Changing an antibody Fv against GlmS, round by round

The surface this antibody covers is a patchwork of helices and loops on GlmS, the glutamine--fructose-6-phosphate aminotransferase of Sulfurisphaera tokodaii. An exposed isoleucine lies among acidic and polar side chains, with tyrosines and arginines nearby.

Target sequence: VIEEIKNAERVIVIGAGTSYHAGLYFSIELNRLGINSLPVIASEYYNVRSKKGDLVFAISQSGETIDVLQGIRMMRNSGAKIISLTNVIESAIARESDYKIYMRAGPEIGVAATKTFTTQLASILFILSVLKKENLKKMEK

Starting Fv: VH: QLQLQESGPGLVKPSETLTLTCTVSGGSISSRSYYWVWIRQPPGKGLEWIGHIYYSGRTYYNPSLKSRVTVSVDTSKNQFSLKLNSVAATDTALYYCARTFYGDLGSAFDIWGQGTLVTVSS VL: QSALTQPASVSGSPGQSITISCTGTSSDVGSYNLVSWYQQHPGKAPELMIYKVSNRPSGVSDRFSGSKSGNTASLTISGLQAEDEADYYCSSYTDSYTWVFGGGTKLTVL

Here is the predicted structure of the unmutated complex.
């Protein structure tokens, strides 16, 4: 997954509601690391033209967010690869993704979007920490 | 507390256009967490999803009705509307507006209007 | 013409459990965890009882539960009460980016 992010021509980060805000943060930090990234509100996915070389990072706790699913289908049909960040094994979004990151095993039982956002952010921070370490190694050379 | 209320004519002649309006009260139609929906129910029959719209104007339609249906939103009036062209007797139904929540918690029609009966007759 | 198949009617006595089936295809119920159930009393609008296959909205009795296996979703009502007498509809998201409903089931409480 880290190598796919590093090698992508552009990282499109798609989510709805609080997942969009987690994705916006991720996209901002990716750009700060020199990785070209575009945050996308899932309901506006049709405004994004994707192509081969794009990597789509899809954020959906349930794995059933309709606009995210529609967005990744359109972008995959245009040649993009899909990474999903979800909490549900074998959800629709996970099944249609090339790479899958699970926030935790099992179904979502919680009621508060705040708990879901915290888990998404923790996963994003971990990915960013690995990317930052890779950048530091390059600078040493 | 958010409420939905349908309004429009109760009688429409065949081949004419049906126009219905749904007024949203107790909340904003401009929410990014919801879609606004039209569903109908012919007398004594089941429910049929017609289509939905979110506040920016993007729409999704039942393929069987897509050639005849338009759904629109007016955020300044906190309303959304259904236009169904070239109606026939088979379009006689109770018409509901509804709200679809969506996002990480799934999606379903969680708030419904009371429904308005539309009869297509000469 | 409904896309999802439900029995036309079911009946049960007070205190019993009943189950209403909703059978779709691999292109709807089988592929998405976006099955919901609605209760409709005569002359009233439908009310959401179950979403995301098995979740209850706030205010819905824990006597109502949902599940799915393969292409079939199920609504179970335990401890049947007179006020449960109503029409019940399932709904699912589809591969065609649409929503479909079952034909409805009339529940009679004996």
């Amino acid at each position: 997954v880290i190598e796919e992010i590093k090698n992508a021509e552009r990282v499109i980060v798609i989510g709805a509601g609080t997942s969009y805000h987690a994705g916006l943060y991720f996209s901002i930090e990716l750009n700060r690391l020199g990785i070209n990234s575009l945050p996308v509100i899932a309901s506006e996915y049709y405004n994004v033209r994707s192509k081969k070389g794009d990597l789509v990072f899809a954020i959906s706790q349930s794995g059933e967010t309709i606009d995210v699913l529609q967005g990744i289908r359109m972008m995959r049909n245009s040649g993009a690869k899909i990474i999903s960040l979800t909490n549900v094994i074998e959800s629709a979004i996970a099944r249609e993704s090339d790479y899958k990151i699970y926030m935790r095993a099992g179904p979502e039982i919680g009621v508060a979007a705040t708990k879901t956002f915290t888990t998404q952010l923790a996963s994003i921070l971990f990915i960013l920490s690995v990317l930052k370490k890779e950048n530091l190694k390059k600078m040493e050379k | 507390q958010l409420q939905l209320q349908e309004s429009g004519p109760g009688l429409v002649k065949p081949s004419e256009t049906l126009t219905l309006t749904c007024t949203v009260s107790g909340g904003s139609i401009s929410s990014r967490s919801y879609y606004w929906v039209w569903i109908r129910q012919p007398p004594g029959k089941g429910l049929e999803w017609i289509g939905h719209i979110y506040y920016s104007g993007r729409t999704y339609y039942n393929p069987s009705l897509k050639s005849r249906v338009t759904v629109s939103v007016d955020t300044s009036k906190n309303q959304f509307s259904l236009k169904l062209n070239s109606v026939a007797a088979t379009d006689t139904a109770l018409y509901y507006c509804a709200r679809t929540f969506y996002g990480d918690l799934g999606s379903a029609f969680d708030i419904w209007g009371q429904g308005t009966l539309v009869t297509v007759s000469s | 013409q409904s896309a999802l198949t439900q029995p036309a009617s079911v009946s049960g006595s007070p205190g019993q459990s009943i189950t209403i089936s909703c059978t779709g295809t691999s292109s709807d119920v089988g592929s998405y965890n976006l099955v919901s159930w609605y209760q409709q009393h005569p002359g009233k609008a439908p009310e959401l009882m179950i979403y995301k296959v098995s979740n209850r909205p706030s205010g819905v009795s824990d006597r109502f539960s949902g599940s799915k296996s393969g292409n079939t979703a199920s609504l179970t009502i335990s401890g049947l009460q007179a006020e449960d007498e109503a029409d019940y509809y399932c709904s699912s998201y589809t591969d065609s980016y649409t929503w479909v409903f079952g034909g409805g089931t009339k529940l009679t409480v004996l």

Every structure and every shift in binding described here is computed, not measured. Numbering is sequential along each chain and follows no antibody scheme. Binder residues carry the prefix VH or VL, and unprefixed residues belong to the target.

At the start, VL L34, VL Y93 and VL W99 surround that isoleucine, I66. VH D104 hydrogen-bonds to S19 and Q120, CDR-H2 lies against S43 and Y46, and VL D95 forms a salt bridge with R73. Each round alters the template, meaning the best design so far.

Round 1. The binder bearing VH S107N, VL D95S and VL S96D is predicted to stick far worse than the template. Beforehand, VH S107 in CDR-H3 grazes I66, while in CDR-L3, VL D95 pairs with R73 and VL S96 has no regular partner. The variant cannot be placed reliably on the target, so contacts cannot tell us which change is responsible.

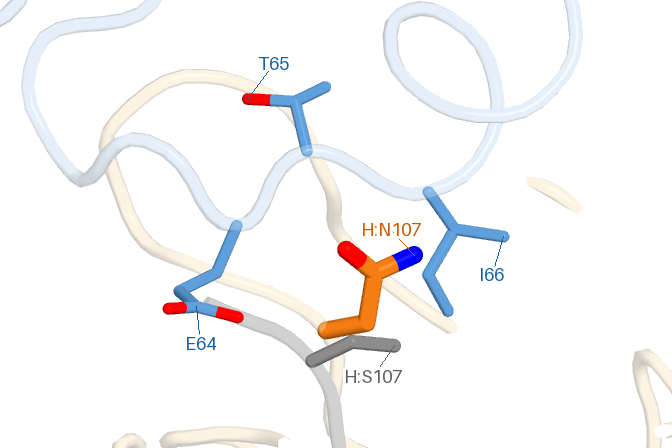
VH S107N beside E64, T65 and I66, with the old side chain gray, the new one orange and target residues blue. Dashes in these pictures mark polar contacts in a single prediction; some don't hold up in repeat predictions, and the text doesn't count them.

Round 2. The binder is altered by VH Y54L, VH G103N and VH D104N, and its predicted grip loosens greatly. In the template, VH Y54 rests on S43, the VH G103 backbone bonds to T65, and VH D104 holds a web of hydrogen bonds. No dependable pose emerges afterwards. Giving up a ring, a flexible glycine and a charge together may be too much.

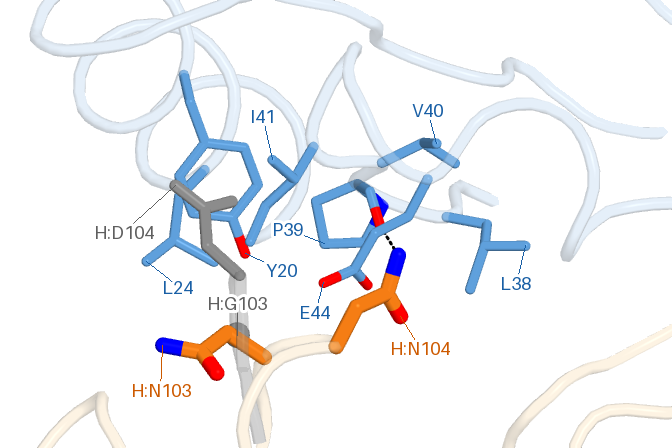
VH D104N and VH G103N, with the old binder laid onto the new pose, near Y20, L24, I41 and E44.

Round 3. The short version for VH L105S, VL D95S and VL S96D: likely far better binding. VH L105 brushes E108, whereas its replacement has no lasting contact. The R73 salt bridge dwindles to a faint touch, and VL 96 stays free. Elsewhere, VH Y54 gains a hydrogen bond and packing with E44, although CDR-H3 sheds some contacts. Round 1 shares both VL changes, so the contrast points to CDR-H3: serine at VH 105 may help, asparagine at VH 107 may hurt, or both. This design becomes the template.

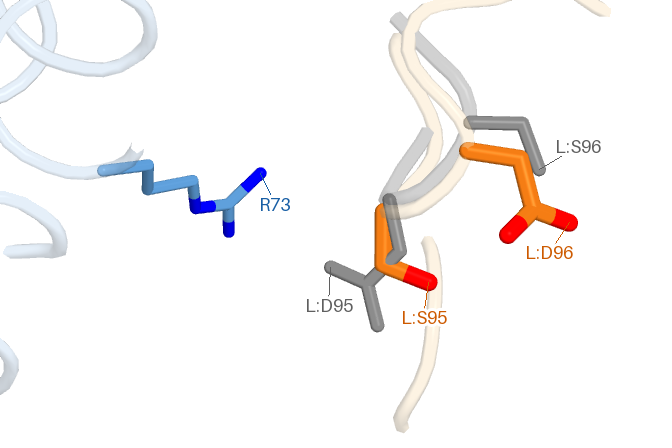
VL D95S and VL S96D shown with R73.

Round 4. According to the structural model, VH S56T, VH F101D and VH S107T leave binding about the same. VH T56 in CDR-H2 gains a hydrogen bond to Y46, VH 107 loses its packing against I66, and VH 101 has no steady partner either way. Gains and losses may cancel, and the template stays.

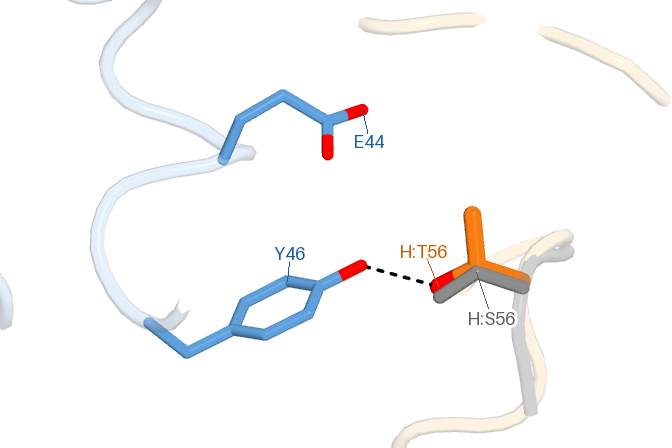
VH S56T shown with E44 and Y46.

Round 5. The binder bearing VH H52S and VH F101D is expected to stick about as well as the template. Neither position engages the target before or after. The VH Y102 backbone gains hydrogen bonds to I66 and D67, but extra bonds need not mean a net gain, and neither change is kept.

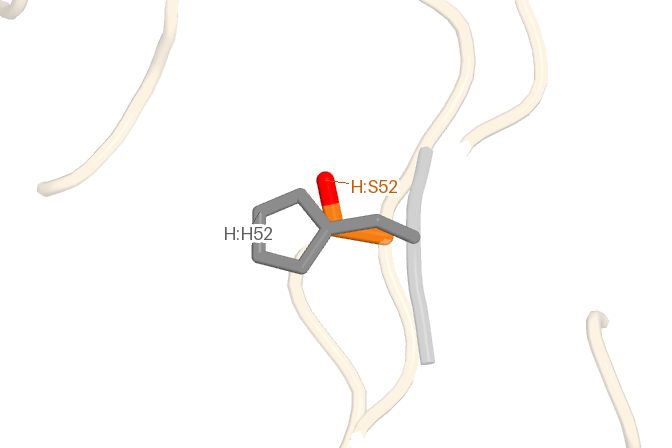
VH H52S, with no target residue close enough to draw.

Round 6. With VH S33N, VH T100H and VH F101D, the modelled grip loosens. None of the original residues holds the target, and of the new ones only VH H100 skims I66. Despite gains around Y46, VH Y35 stops packing against D67 and VH Y60 loses its bonds to Y45 and Q70. The harm may be indirect, arising from shifted loops.

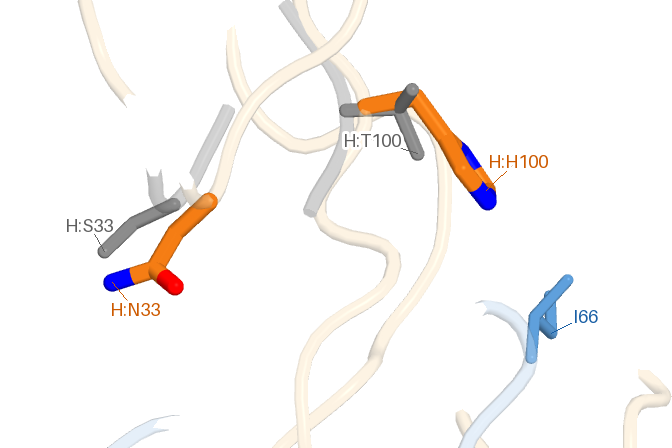
VH T100H and VH S33N shown with I66.

Round 7. The short version for VH D104Y, VL L34H and VL Y97H: likely far worse binding. In the template, VH D104 bonds to S19 and T65, VL L34 lies against E64 and I66, and VL Y97 against Q70 and R73. The variant finds no trustworthy pose. A bulky tyrosine plausibly fits the aspartate's polar niche poorly, though either histidine could also contribute.

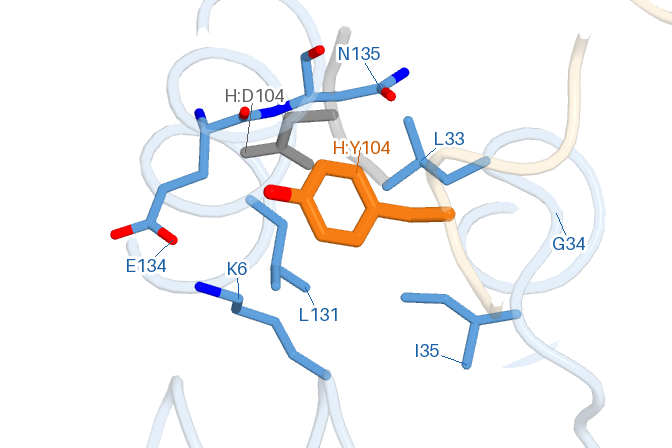
VH D104Y, with the old binder laid onto the new pose, near the target's K6, L33, I35 and E134.

Round 8. According to the model, VH F101D and VH S107D leave binding essentially unaffected. VH D107 leans on I66 as the serine does, and VH 101 remains unengaged. CDR-H2 gains contacts with Y46 while VH D104 loses its bond to S19, perhaps an even trade. The template stands.

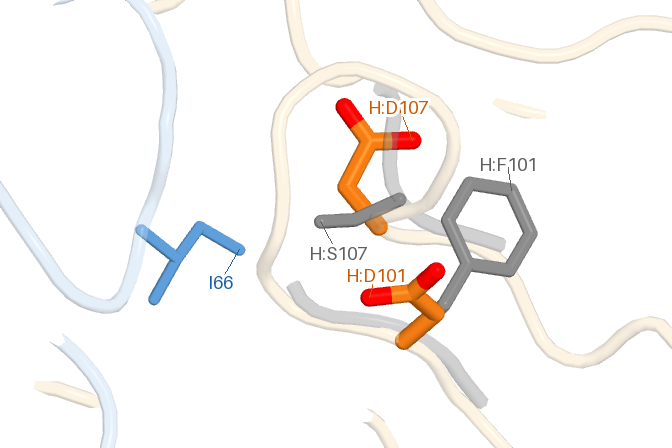
VH S107D and VH F101D shown with I66.

Round 9. The binder bearing VH F101D, VH G103S, VL T94A, VL S95G and VL D96S is predicted to stick slightly better. VH S103 settles against A16, which the glycine only grazes. VL 95 loses its faint touch on R73, VL S96 brushes Q70, and the other two positions stay free. VH D104 gains contacts with S60 and Q61, while VH Y60 lets go of Y45 and Q70. No single change can claim this small gain, and all five enter the template.

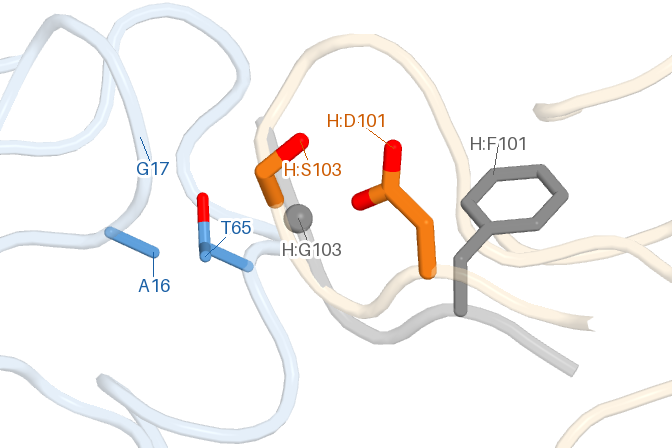
VH G103S and VH F101D shown with A16, G17 and T65.

Round 10. The binder is altered by VH H52Y, VH Y60N and VH S103G, and its computed grip loosens. Neither CDR-H2 position has a steady contact before or after. Restoring glycine weakens the contact with A16, and VH D104 parts from S60. A new salt bridge from VH R32 to E44 apparently does not compensate.

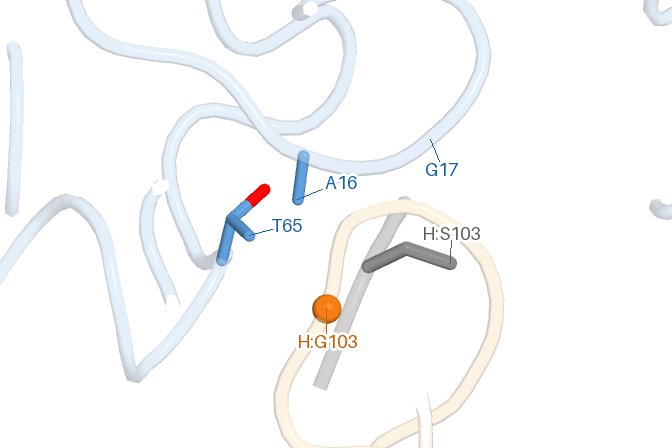
VH S103G shown with A16, G17 and T65.

Round 11. The short version for VH H52N, VH Y60N and VH S103G: likely no change, so the template stays. Again the CDR-H2 pair makes no steady contact and the glycine only skims A16 and T65. This design differs from the previous one solely at VH 52, where asparagine therefore fares better than tyrosine. Since serine is also tolerated in round 5, the larger ring may crowd neighbouring binder residues.

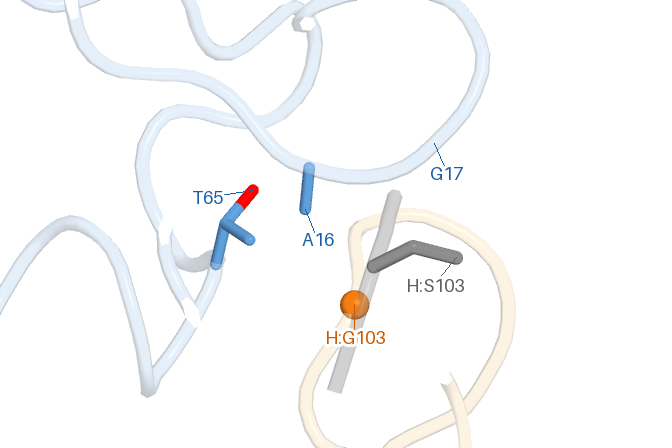
VH S103G beside A16, G17 and T65.

Round 12. According to the model, VH S33T, VH S56R, VH Y60N and VH S103G slightly increase binding. VH R56 reaches E44 and forms a salt bridge, where the short serine has no partner. VH 33 and VH 60 stay uninvolved, and the glycine again eases off A16. The charge pair is a plausible explanation, though it is not tested alone. All four changes carry forward.

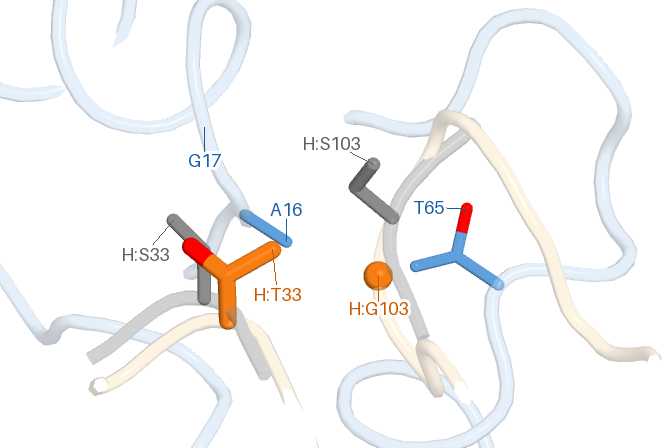
VH S103G and VH S33T shown with A16, G17 and T65.

Round 13. The binder bearing VH R32Y and VH S107V is predicted to stick better than the template. In CDR-H1, VH Y32 keeps both the packing against I41 and the backbone bond to S43, while VH 107 gives up light touches on E64 and I66. An aromatic ring may suit nonpolar I41 better than a charged arginine does, but the contacts alone do not explain the gain. Both changes join the template.

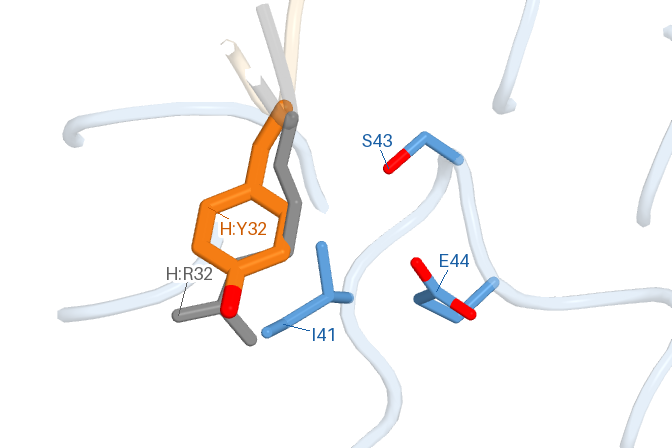
VH R32Y shown with I41, S43 and E44.

Round 14. The binder is altered by VH D104E alone, and its predicted grip stays about as it is. The longer acid keeps the bonds to S19 and T65, adds others to Q120 and the Q61 backbone, and nestles against S19 and S60. The cost of ordering a more flexible side chain may offset these gains. The template keeps aspartate.

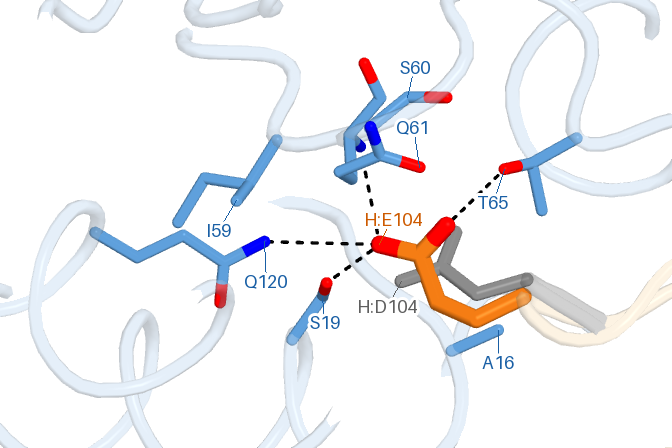
VH D104E among S19, S60, Q61, T65 and Q120.

Round 15. The short version for VH D104E, VH A108Y and VH I111Y: likely worse binding. This time the glutamate reaches S60 and Q61 and keeps T65 but loses S19. VH Y108 newly presses on I66, and VH 111 stays out of contact. Because the glutamate alone is neutral, suspicion falls on the added tyrosines, whose bulk may distort CDR-H3.

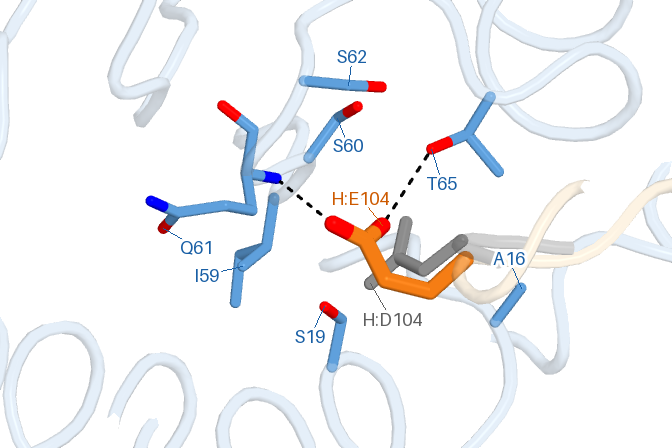
VH D104E shown with S19, S60, Q61, S62 and T65.

Round 16. According to the model, VH T33W, VH Y102N and VL Y93V greatly decrease binding. The tryptophan covers G17 and T18, where threonine just grazes A16 and G17. However, VH N102 loses the ring's packing against I66 while still bonding to D67, and VL V93 keeps I66 but cannot hydrogen-bond to Q70. VL W99 also leaves I66. Dismantling the aromatic cover over this isoleucine is a likely cause.

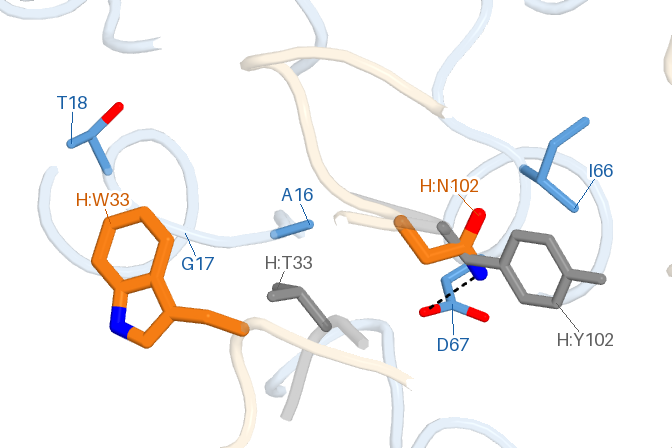
VH Y102N and VH T33W shown with A16, G17, T18, I66 and D67.

Round 17. The binder bearing VH Y54N, VL L34Y and VL Y93H is expected to stick far worse than the template. VH Y54 both packs and hydrogen-bonds with S43 and E44, whereas the shorter asparagine scarcely reaches S43. Both VL replacements still meet I66, but VL 34 loses E64 and VL 93 loses its bond to Q70. Weakening two parts of the interface at once probably accounts for the drop.

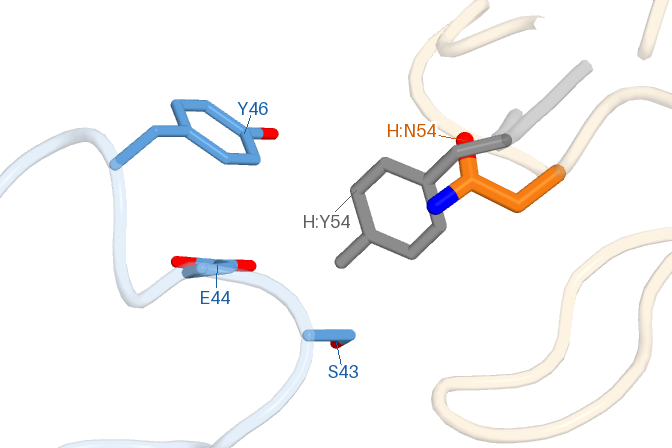
VH Y54N shown with S43, E44 and Y46.

The best design overall comes from round 13 and is predicted to bind far better than the starting Fv, with a confidently modelled interface. It carries VH R32Y, VH S33T, VH S56R, VH Y60N, VH F101D, VH L105S, VH S107V, VL T94A and VL D95G.

Final Fv: VH: QLQLQESGPGLVKPSETLTLTCTVSGGSISSYTYYWVWIRQPPGKGLEWIGHIYYRGRTNYNPSLKSRVTVSVDTSKNQFSLKLNSVAATDTALYYCARTDYGDSGVAFDIWGQGTLVTVSS VL: QSALTQPASVSGSPGQSITISCTGTSSDVGSYNLVSWYQQHPGKAPELMIYKVSNRPSGVSDRFSGSKSGNTASLTISGLQAEDEADYYCSSYAGSYTWVFGGGTKLTVL

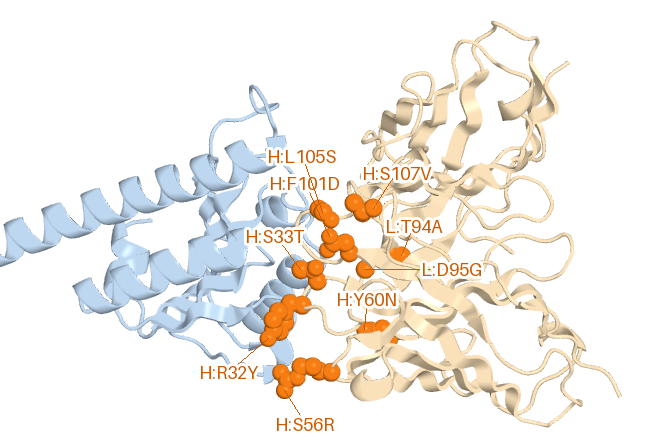
The whole final complex, with the target pale blue, the binder pale orange and side chains that differ from the start as orange spheres.

The predictions favor a binder that encloses I66 with aromatic and nonpolar side chains: VH Y102, VL L34, VL Y93, VL Y97 and VL W99. Tyrosine seems especially apt on this mixed surface because it can both pack and hydrogen-bond, as VL Y93 does with I66 and Q70, VH Y35 with D67, and VH Y54 with S43 and E44. At VH 104 they favor an acid, either aspartate or glutamate, facing S19 and T65. The favored designs also have tyrosine at VH 32 over I41, arginine at VH 56 opposite E44 and a small serine at VH 105, although each arrives alongside other changes. The salt bridge to R73 appears dispensable.

The predictions disfavor tyrosine at VH 52, paired tyrosines at VH 108 and VH 111, and combinations that remove the acid at VH 104 or the tyrosines at VH 54, VH 102 and VL 93. On this surface, preserving those core contacts appears to matter more than adding new ones.